# Side-chain preferences of an antibody Fv modelled against a DUF861 protein

The target was a DUF861 domain-containing protein from an unclassified Mycolicibacterium, and the sequence used may represent one domain of it.

Target sequence: MKGSAMNVAAGQFRLEDAVLEPFELGPDALISGDPKLEIVALHRTADGTVLAGLFRSTPGEYYVSTPGDEVTLVRKGRLIITADDGSVVDVRSGDVYTLAKGVRYTFKVVEDLEDYFVSSNIDGPAS

The site combined a largely hydrophobic strand surface (Ile39, Ala41 and Leu51, with Arg44 nearby), an acidic stretch of loop from Glu21 to Asp34, and loop residues around Pro67 and Asp123. The binder was an antibody Fv.

Starting design: VH: QVQLTESGPGLVAPSQSLSITCTVSGFDLYLFAVHWVRQPPGKGLEWLVVIYQAGDTFYNSALKSRLSISKDNSKSQVFLKMNSLQTDDTAMYYCARGAPYRYWGQGTTLTVSS VL: DIELTQSPATLSVTPGDSVSLSCRASQSIGNKLHWYQQKSHESPRLLIKYASELMSGIPSRFSGSGSGTDFTLSINSVETEDFGMYFCQQSQAYPLTFGGGTKLEIK

Predicted structure:
């Protein structure tokens, strides 16, 4: 194989420089409050199967589902996540949480939230 | 750079159906909702429908019986269908990201005429 | 449905004048009111979101105020590029609705 030119340079992006844009919450997704949601994509892999970004939300309660399996670092705030089976996770700054592709969760944002997320398996089968 | 581009049939006879495609680039349909808004000639803007990130939809109830929206996230395309067209459906049709709509397509004109 | 009433329908001014455009909602919409400019043969352009948040790239002569039912778009010292249609739009309740527009034209 001639000319196997891989880009081996490490990528970087600065979270403090990110400009987030409104994330629209559908009317059937809002449970309570008047949360303001924002999002930005920071990186998408060339094959499109992995997406990393930042998410922000002010306090409120709403349903969430994701296009892929998600691993998320809580950078700020507090979030209570309830699954349809009633299980509950209460996460805070410095915690990591996971969401399964195609599953609906209830988010209750208790304190202004900022998440760094990585969503993978975007076009693959649901777990 | 975010772009939305509408494409449609231009001229359609009354009672026929409309199919318009919105092709997007510079953002993921997994992360942002897309709306359809129309503007009759010389008139204001009328919101039609939204498709959200997860594929759930909400229709303007005045038009709900005639509208259908869908998307293909991997092709970055949103599809609008409207049945039973009448001459008062003549308008510029826009797709837009939001709301509020920071990004609009250039629009595509639909003329419903016999 | 939430009706948005814009006034005046037409506003004829000379460049350099300062103007205010009104948008009134038929019921409270909090701050969920957005302003767009539309020039001939162009798509609408978002100027102000959430009543008062000026969009990046929009000249500072534009400002928005109000909450609840009464909203105002102000243009300090109108320039020739500002002539066109202005629409308000609410995002508090479905269906999303637009005002009927105010035409800003040269006197």
């Amino acid at each position: 194989m001639k000319g196997s030119a891989m880009n081996v340079a490490a990528g970087q992006f600065r979270l403090e420089d990110a400009v987030l844009e409104p994330f629209e919450l559908g009317p059937d997704a809002l449970i309570s409050g008047d949360p303001k949601l924002e999002i930005v994509a920071l990186h998408r892999t060339a094959d499109g199967t992995v997406l990393a970004g930042l998410f922000r939300s002010t306090p409120g309660e709403y349903y969430v589902s994701t296009p892929g399996d998600e691993v998320t670092l809580v950078r700020k705030g507090r979030l209570i996540i309830t699954a349809d089976d009633g299980s509950v996770v209460d996460v805070r700054s410095g915690d990591v949480y996971t969401l399964a592709k195609g599953v609906r969760y209830t988010f209750k944002v208790v304190e202004d939230l900022e998440d760094y997320f990585v969503s993978s398996n975007i076009d693959g089968p649901a777990s | 750079q975010v772009q939305l581009t509408e494409s449609g049939p231009g001229l359609v006879a009354p009672s026929q159906s409309l199919s318009i495609t919105c092709t997007v680039s510079g953002f993921d349909l997994y992360l942002f909702a897309v709306h359809w808004v129309r503007q009759p000639p010389g008139k204001g803007l009328e919101w039609l429908v939204v498709i959200y990130q997860a594929g759930d939809t909400f229709y303007n109830s005045a038009l709900k019986s005639r509208l259908s929206i869908s998307k293909d996230n991997s092709k970055s395309q949103v599809f609008l269908k409207m049945n039973s067209l009448q001459t008062d459906d003549t308008a510029m049709y826009y797709c837009a990201r939001g709301a509020p709509y920071r990004y609009w397509g250039q629009g595509t004109t639909l003329t419903v005429s016999s | 449905d939430i009706e948005l009433t814009q006034s005046p329908a037409t506003l004829s001014v000379t460049p350099g004048d300062s103007v205010s455009l009104s948008c009134r909602a038929s019921q409270s919409i909090g701050n969920k009111l957005h302003w767009y400019q539309q020039k001939s043969h162009e798509s609408p352009r978002l100027l102000i979101k959430y009543a008062s948040e000026l969009m990046s790239g929009i000249p500072s002569r534009f400002s928005g105020s109000g909450s609840g039912t009464d909203f105002t778009l102000s243009i300090n010292s109108v320039e020739t590029e500002d002539f066109g249609m202005y629409f308000c739009q609410q995002s508090q309740a479905y269906p999303l609705t637009f005002g009927g527009g105010t035409k800003l034209e040269i006197k």

Numbering runs sequentially along each chain. Binder residues are marked VH or VL, and unmarked residues belong to the target. All structures and binding changes described here were computed, and none was measured. Each trial was compared with the baseline, the best design up to that point.

## The first hypervariable loops and their neighbours

Trial 1 put threonine in place of VH Tyr30 and leucine in place of VL Tyr50, and predicted binding was stronger. VH Tyr30 had lain against Pro67 and Ile122 and hydrogen-bonded to Asp123, whereas threonine kept only Pro67. VL position 50 grazed Lys36 before and after. The pose shifted, bringing VH Ala54 against Ser65 and Thr66 and letting VH Asn73 hydrogen-bond to Asp123, while the VH His35 bond to Glu24 was lost. The benefit may have come from this reseating, though neither change was isolated. Both entered the baseline.

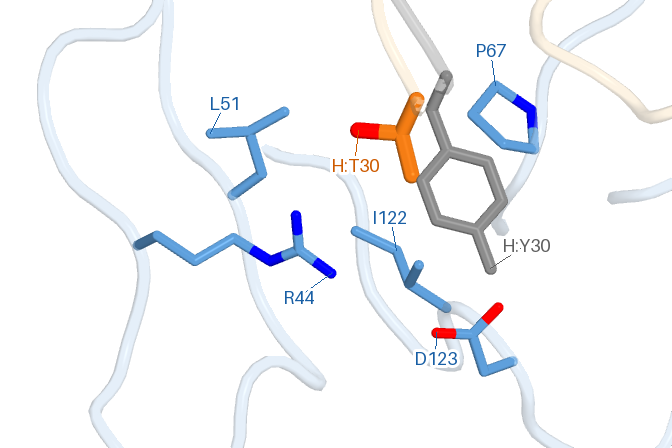
Threonine in place of VH Tyr30 near Pro67, Ile122 and Asp123, with the old side chain gray, the new one orange and target residues blue. The close-ups each come from a single predicted structure, whose polar contacts are dashed; only those that persist from model to model count as bonds in the text.

Trial 2, with asparagine in place of VH Leu31 and isoleucine in place of VH Ala99, was strongly disfavored by the calculation. Leucine had nestled among Ile39, Ala41, Leu51 and Phe117, but asparagine reached only Ile39. VH Ile99 gained a backbone hydrogen bond to Glu24 as VH Pro100 lost contact with it. A polar amide plausibly suited the hydrophobic patch poorly, although the isoleucine may have contributed.

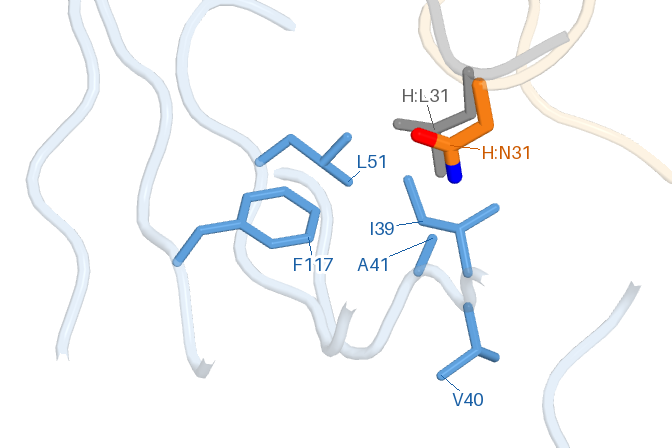
Asparagine in place of VH Leu31, beside Ile39, Ala41, Leu51 and Phe117.

In trial 3, tryptophan in place of VH Phe32 and alanine in place of VL Asn31 were together predicted to diminish binding greatly. The phenylalanine had rested against Glu21 and Ile39, and the asparagine had brushed Asp34. The variant could not be placed reliably, so crowding by the larger indole ring remained a conjecture.

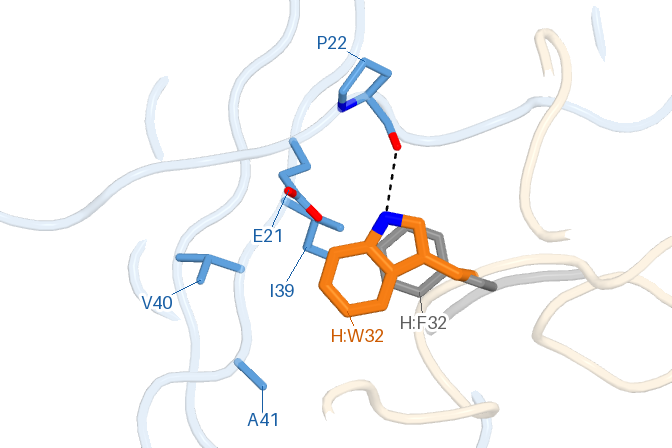
Tryptophan in place of VH Phe32, near Glu21 and Ile39.

Trial 4 introduced serine in place of VH Asp28 and glutamine in place of VL Leu50, and the predicted effect was negative. The aspartate's salt bridge with Arg44 dwindled to a faint contact. Glutamine hydrogen-bonded to Lys36, which leucine had only grazed, and VH Asn73 gained a backbone hydrogen bond to Arg44. These neutral bonds may have been a poor exchange for a charge pair.

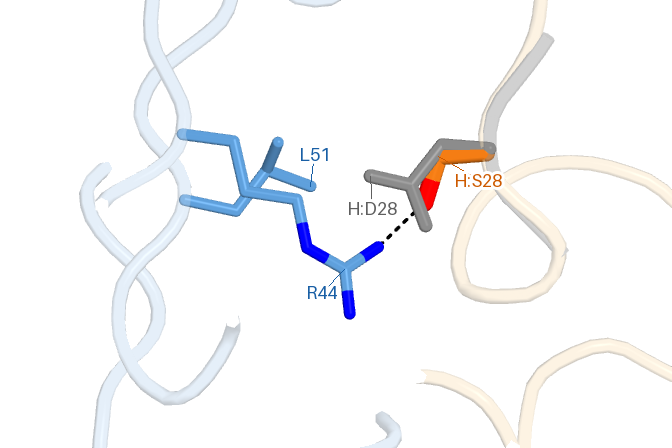
Serine in place of VH Asp28, with Arg44 and Leu51.

## The rim of the interface

With leucine in place of VH Ala54, the design in trial 5 was expected to be a weaker binder. Leucine kept alanine's contacts with Ser65 and Thr66 and added Pro67, while VH Thr30 gained a hydrogen bond to Arg44. These gains did not explain the result, though a bulky hydrophobic group may fit this partly polar loop badly.

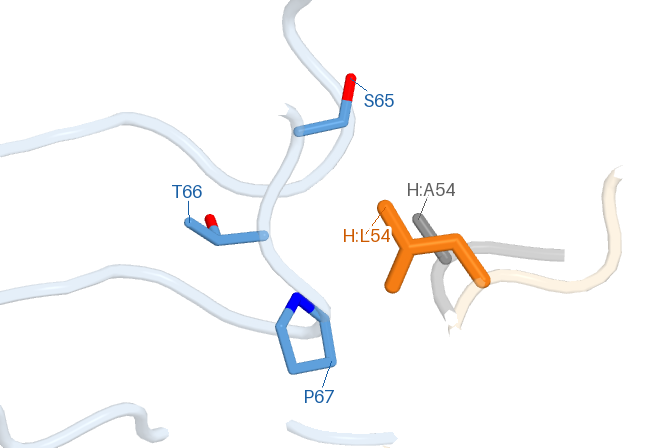
Leucine in place of VH Ala54, beside Ser65, Thr66 and Pro67.

Trial 6 combined histidine in place of VH Asp28 with arginine in place of VL Tyr94, and predicted binding was much weaker. The changes removed the carboxylate paired with Arg44 and the ring that lay against Pro27 and the target's Asp28. No dependable pose emerged, and either loss could have been responsible.

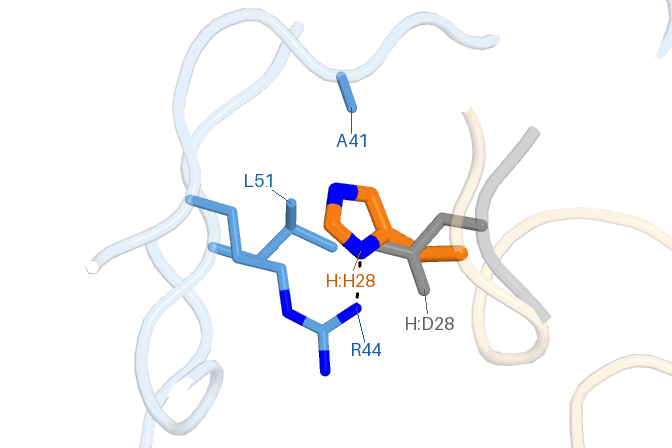
Histidine in place of VH Asp28, near Ala41, Arg44 and Leu51.

For trial 7, tyrosine in place of VL Lys32 and leucine in place of VL Lys49, the predicted effect was strongly negative. VL Lys32 had formed a salt bridge with Asp34, and the framework residue VL Lys49 had lightly contacted Pro22 and Glu24. The variant's position on the target was uncertain, but removing positive charge opposite an acidic loop offered a reasonable explanation.

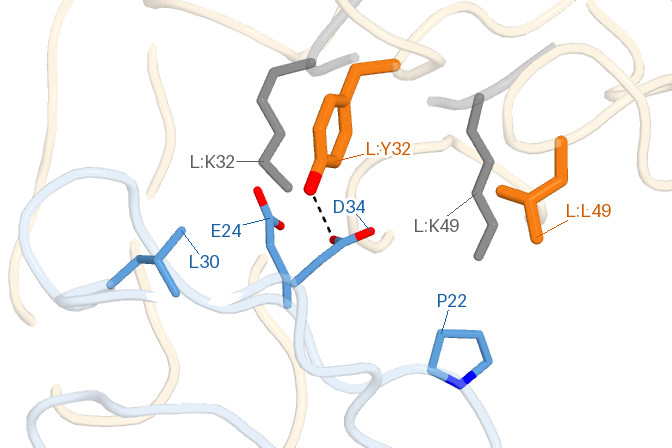
Tyrosine in place of VL Lys32 and leucine in place of VL Lys49, with Pro22, Glu24, Leu30 and Asp34.

Isoleucine in place of VL Tyr94, in trial 8, was disfavored by the calculation. It kept tyrosine's contact with Pro27 but not with the target's Asp28. VH His35 and VH Tyr52 gained hydrogen bonds to Glu24, while VH Ala54 and VH Asn73 lost their hold on Ser65, Thr66 and Asp123. The longer aromatic side chain probably spanned this turn better.

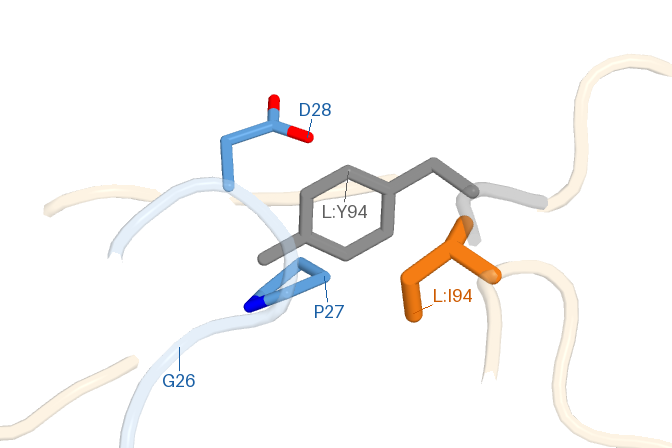
Isoleucine in place of VL Tyr94, beside the target's Gly26, Pro27 and Asp28.

Trial 9 placed glycine in place of VH Ala54 and alanine in place of VL Ser91, a pair predicted to diminish binding sharply. Glycine gave up Ser65 and Thr66 for a marginal contact with Pro67, and VH Asn73 no longer rested against Asp123. VL position 91 skimmed Pro27 with either residue. Losing the methyl group may have loosened the VH loop, but the VL change could not be excluded.

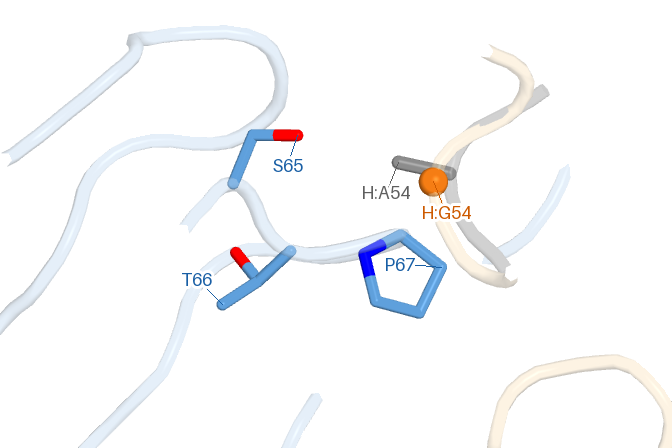
Glycine in place of VH Ala54, near Ser65, Thr66 and Pro67.

Arginine in place of VH Thr30 gave, in trial 10, a design expected to be a far weaker binder. Threonine had sat against Pro67, whereas the variant had no trustworthy pose. A long cationic side chain may have been crowded here or repelled by Arg44.

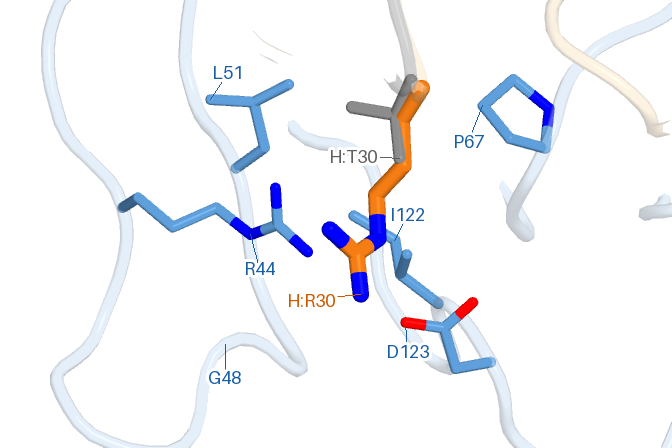
Arginine in place of VH Thr30, laid onto the baseline pose near Arg44, Pro67, Ile122 and Asp123.

## The acidic loop and the hydrophobic patch

Trial 11 tested glutamate in place of VH Tyr52, and the predicted effect was positive. Tyrosine had contacted Gly26, while glutamate lay close to the target's Asp28. Like charges ordinarily repel, so the contacts did not account for the result, and relief from a bulky ring was only a possibility. VH Glu52 was carried forward.

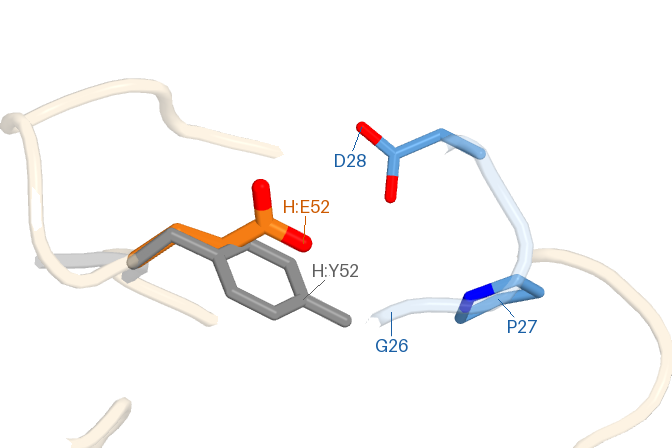
Glutamate in place of VH Tyr52, beside the target's Gly26, Pro27 and Asp28.

In trial 12, leucine in place of VH Ala99 and lysine in place of VL Gln92 were predicted to boost binding. Where alanine had scarcely reached Glu24, leucine formed a hydrogen bond with it, backbone to backbone. Lysine, like glutamine, only skimmed Pro27. Elsewhere, VL Asn31 gained a hydrogen bond and VL Lys32 a salt bridge to Asp34, and VL Tyr94 hydrogen-bonded to the target's Asp28. Better backbone placement or added positive charge could have helped. Both changes joined the baseline.

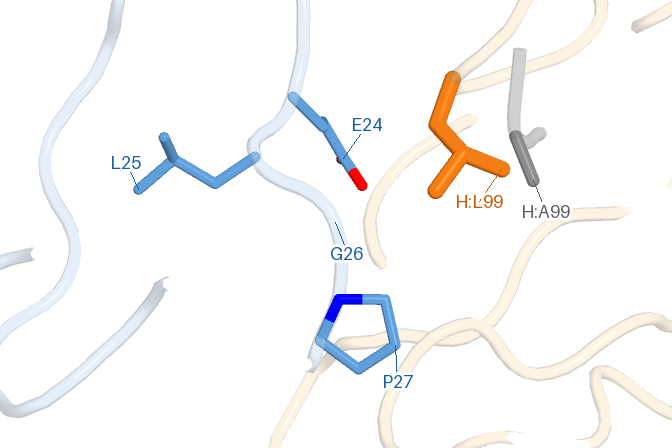
Leucine in place of VH Ala99, along Glu24, Leu25, Gly26 and Pro27.

Trial 13 brought phenylalanine in place of VH Leu31 and isoleucine in place of VH Leu99, and predicted binding was far weaker. Phenylalanine met the same residues as leucine: Ile39, Val40, Ala41, Leu51 and Phe117. Isoleucine lost the backbone bond to Glu24, and the hydrogen bonds from VL Asn31 and VL Tyr94 disappeared. Branching close to the backbone may have disturbed the loop. Because trial 2 also contained VH Ile99, neither trial isolated the role of VH position 31.

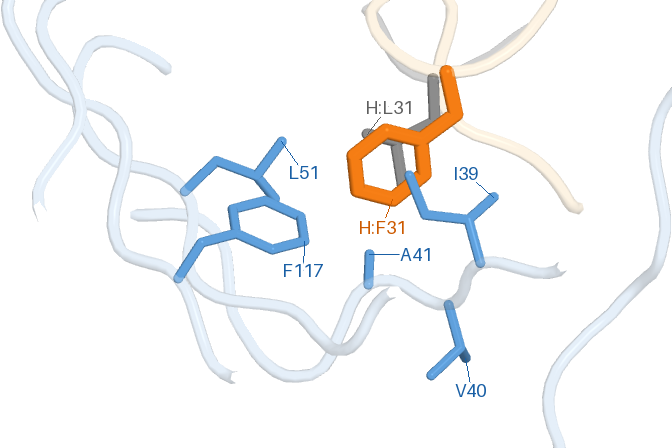
Phenylalanine in place of VH Leu31, among Ile39, Val40, Ala41, Leu51 and Phe117.

## Around Glu21 and Pro27

Threonine in place of VH Arg97 and phenylalanine in place of VL Leu96 were, in trial 14, heavily disfavored by the calculation. Arginine had formed a salt bridge with Glu21, but threonine made no lasting contact. Phenylalanine met Pro27 as leucine had. VH Arg102 and VH Tyr103 engaged Glu21, while VL Asn31 and VL Tyr94 lost their hydrogen bonds. Both the missing charge and the added bulk may have mattered.

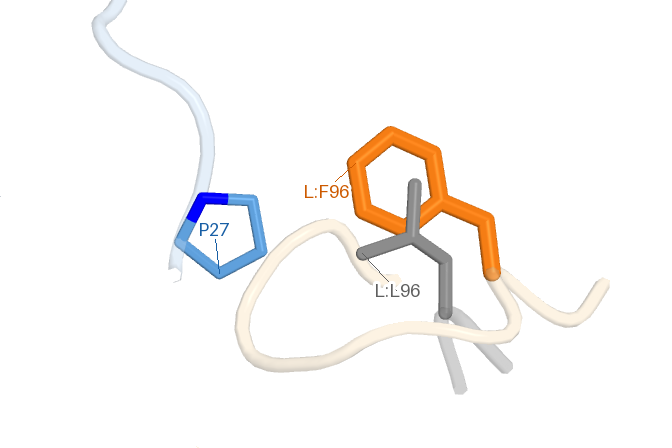
Phenylalanine in place of VL Leu96, next to Pro27.

Trial 15, with glutamine in place of VH Arg97 and asparagine in place of VL Lys92, yielded a design expected to be a weaker binder. Glutamine did not hold the target, and VH Arg102 took over the bridge to Glu21. Asparagine remained marginal at Pro27. The VH Leu99 backbone bond, the VL Asn31 bond to Asp34 and the VL Leu96 contact with Pro27 were lost. Both changes removed positive charge, which this loop plausibly preferred.

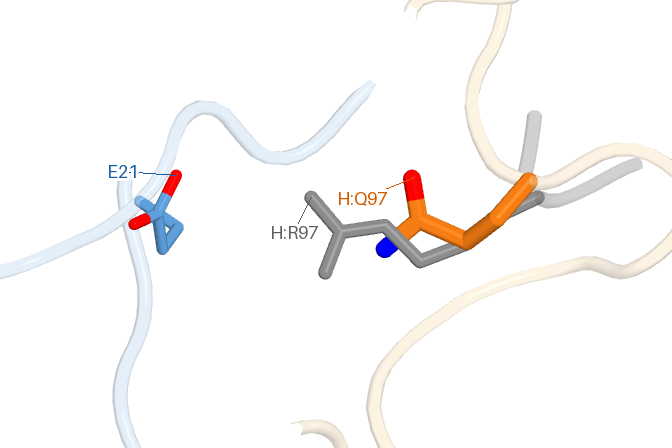
Glutamine in place of VH Arg97, near Glu21.

In trial 16, tyrosine in place of VH Arg97 had a negative predicted effect. Tyrosine lay against Glu21 and hydrogen-bonded to it, and VH Arg102 again supplied a salt bridge. This single change suggested that neither a neutral donor nor a neighbouring arginine fully replaced the original charge pair.

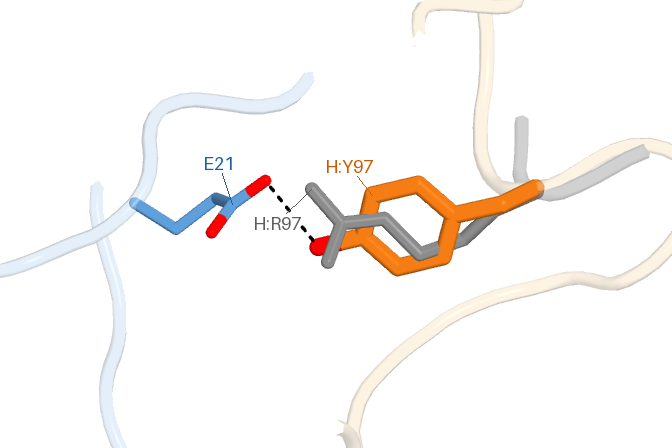
Tyrosine in place of VH Arg97, near Glu21.

Trial 17 put phenylalanine in place of VH Glu52, which was predicted to diminish binding markedly. The ring removed the like-charge approach to the target's Asp28 and lay along Glu24, Gly26 and Pro27, but the pose shifted. VH His35 and VH Gln53 gained hydrogen bonds to Glu24, whereas VH Leu31 lost Val40 and Phe117, and VH Asp28 lost Leu51. An aromatic ring here may have drawn the Fv toward the loop at the expense of the hydrophobic patch.

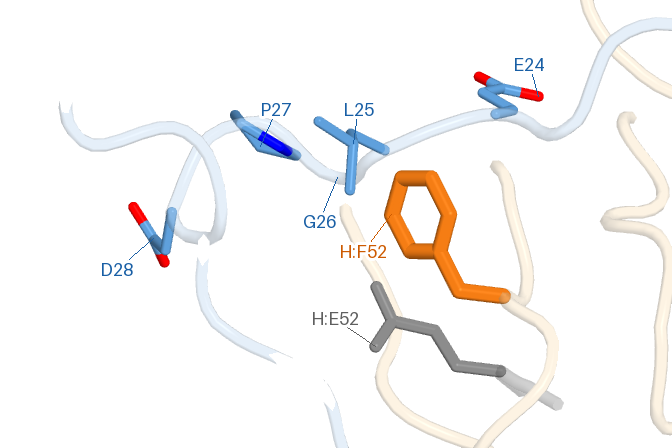
Phenylalanine in place of VH Glu52, beside the target's Glu24, Gly26, Pro27 and Asp28.

## What the predictions favored at this site

The best design came from trial 12 and differed from the start by VH Thr30, VH Glu52, VH Leu99, VL Leu50 and VL Lys92. Its interface was modelled with confidence, and its predicted binding was far stronger than that of the starting design.

Final design: VH: QVQLTESGPGLVAPSQSLSITCTVSGFDLTLFAVHWVRQPPGKGLEWLVVIEQAGDTFYNSALKSRLSISKDNSKSQVFLKMNSLQTDDTAMYYCARGLPYRYWGQGTTLTVSS VL: DIELTQSPATLSVTPGDSVSLSCRASQSIGNKLHWYQQKSHESPRLLIKLASELMSGIPSRFSGSGSGTDFTLSINSVETEDFGMYFCQQSKAYPLTFGGGTKLEIK

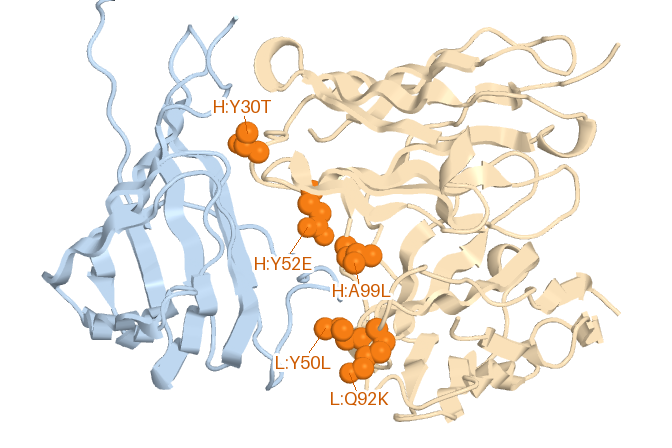
The final complex, with the target pale blue, the binder pale orange and side chains that differ from the start as orange spheres.

The predictions favored hydrophobic side chains over the strands, with VH Leu31 in the patch from Ile39 to Phe117 and VH Phe32 beside it. Around these they favored complementary charges: VH Asp28 opposite Arg44, VH Arg97 opposite Glu21 and VL Lys32 opposite Asp34. Along the acidic loop, the preferred design had VH Leu99 bonded through its backbone to Glu24, and VL Tyr94 and VL Leu96 against Pro27. Small side chains, VH Thr30 and VH Ala54, suited the Pro67 loop.

Single changes argued against arginine at VH 30, leucine at VH 54, tyrosine at VH 97 and isoleucine at VL 94. They also argued against aromatic rings at VH 52, where glutamate was preferred despite its acidic neighbour. Paired changes, which gave less certain evidence, cautioned against isoleucine at VH 99, glycine at VH 54, replacing VH Leu31 or VH Phe32, and breaking the salt bridges to Arg44 or Asp34. Additional local contacts were not enough to improve predicted binding, and the calculation appeared to favor side chains that let the Fv hold the hydrophobic patch and the acidic loop together.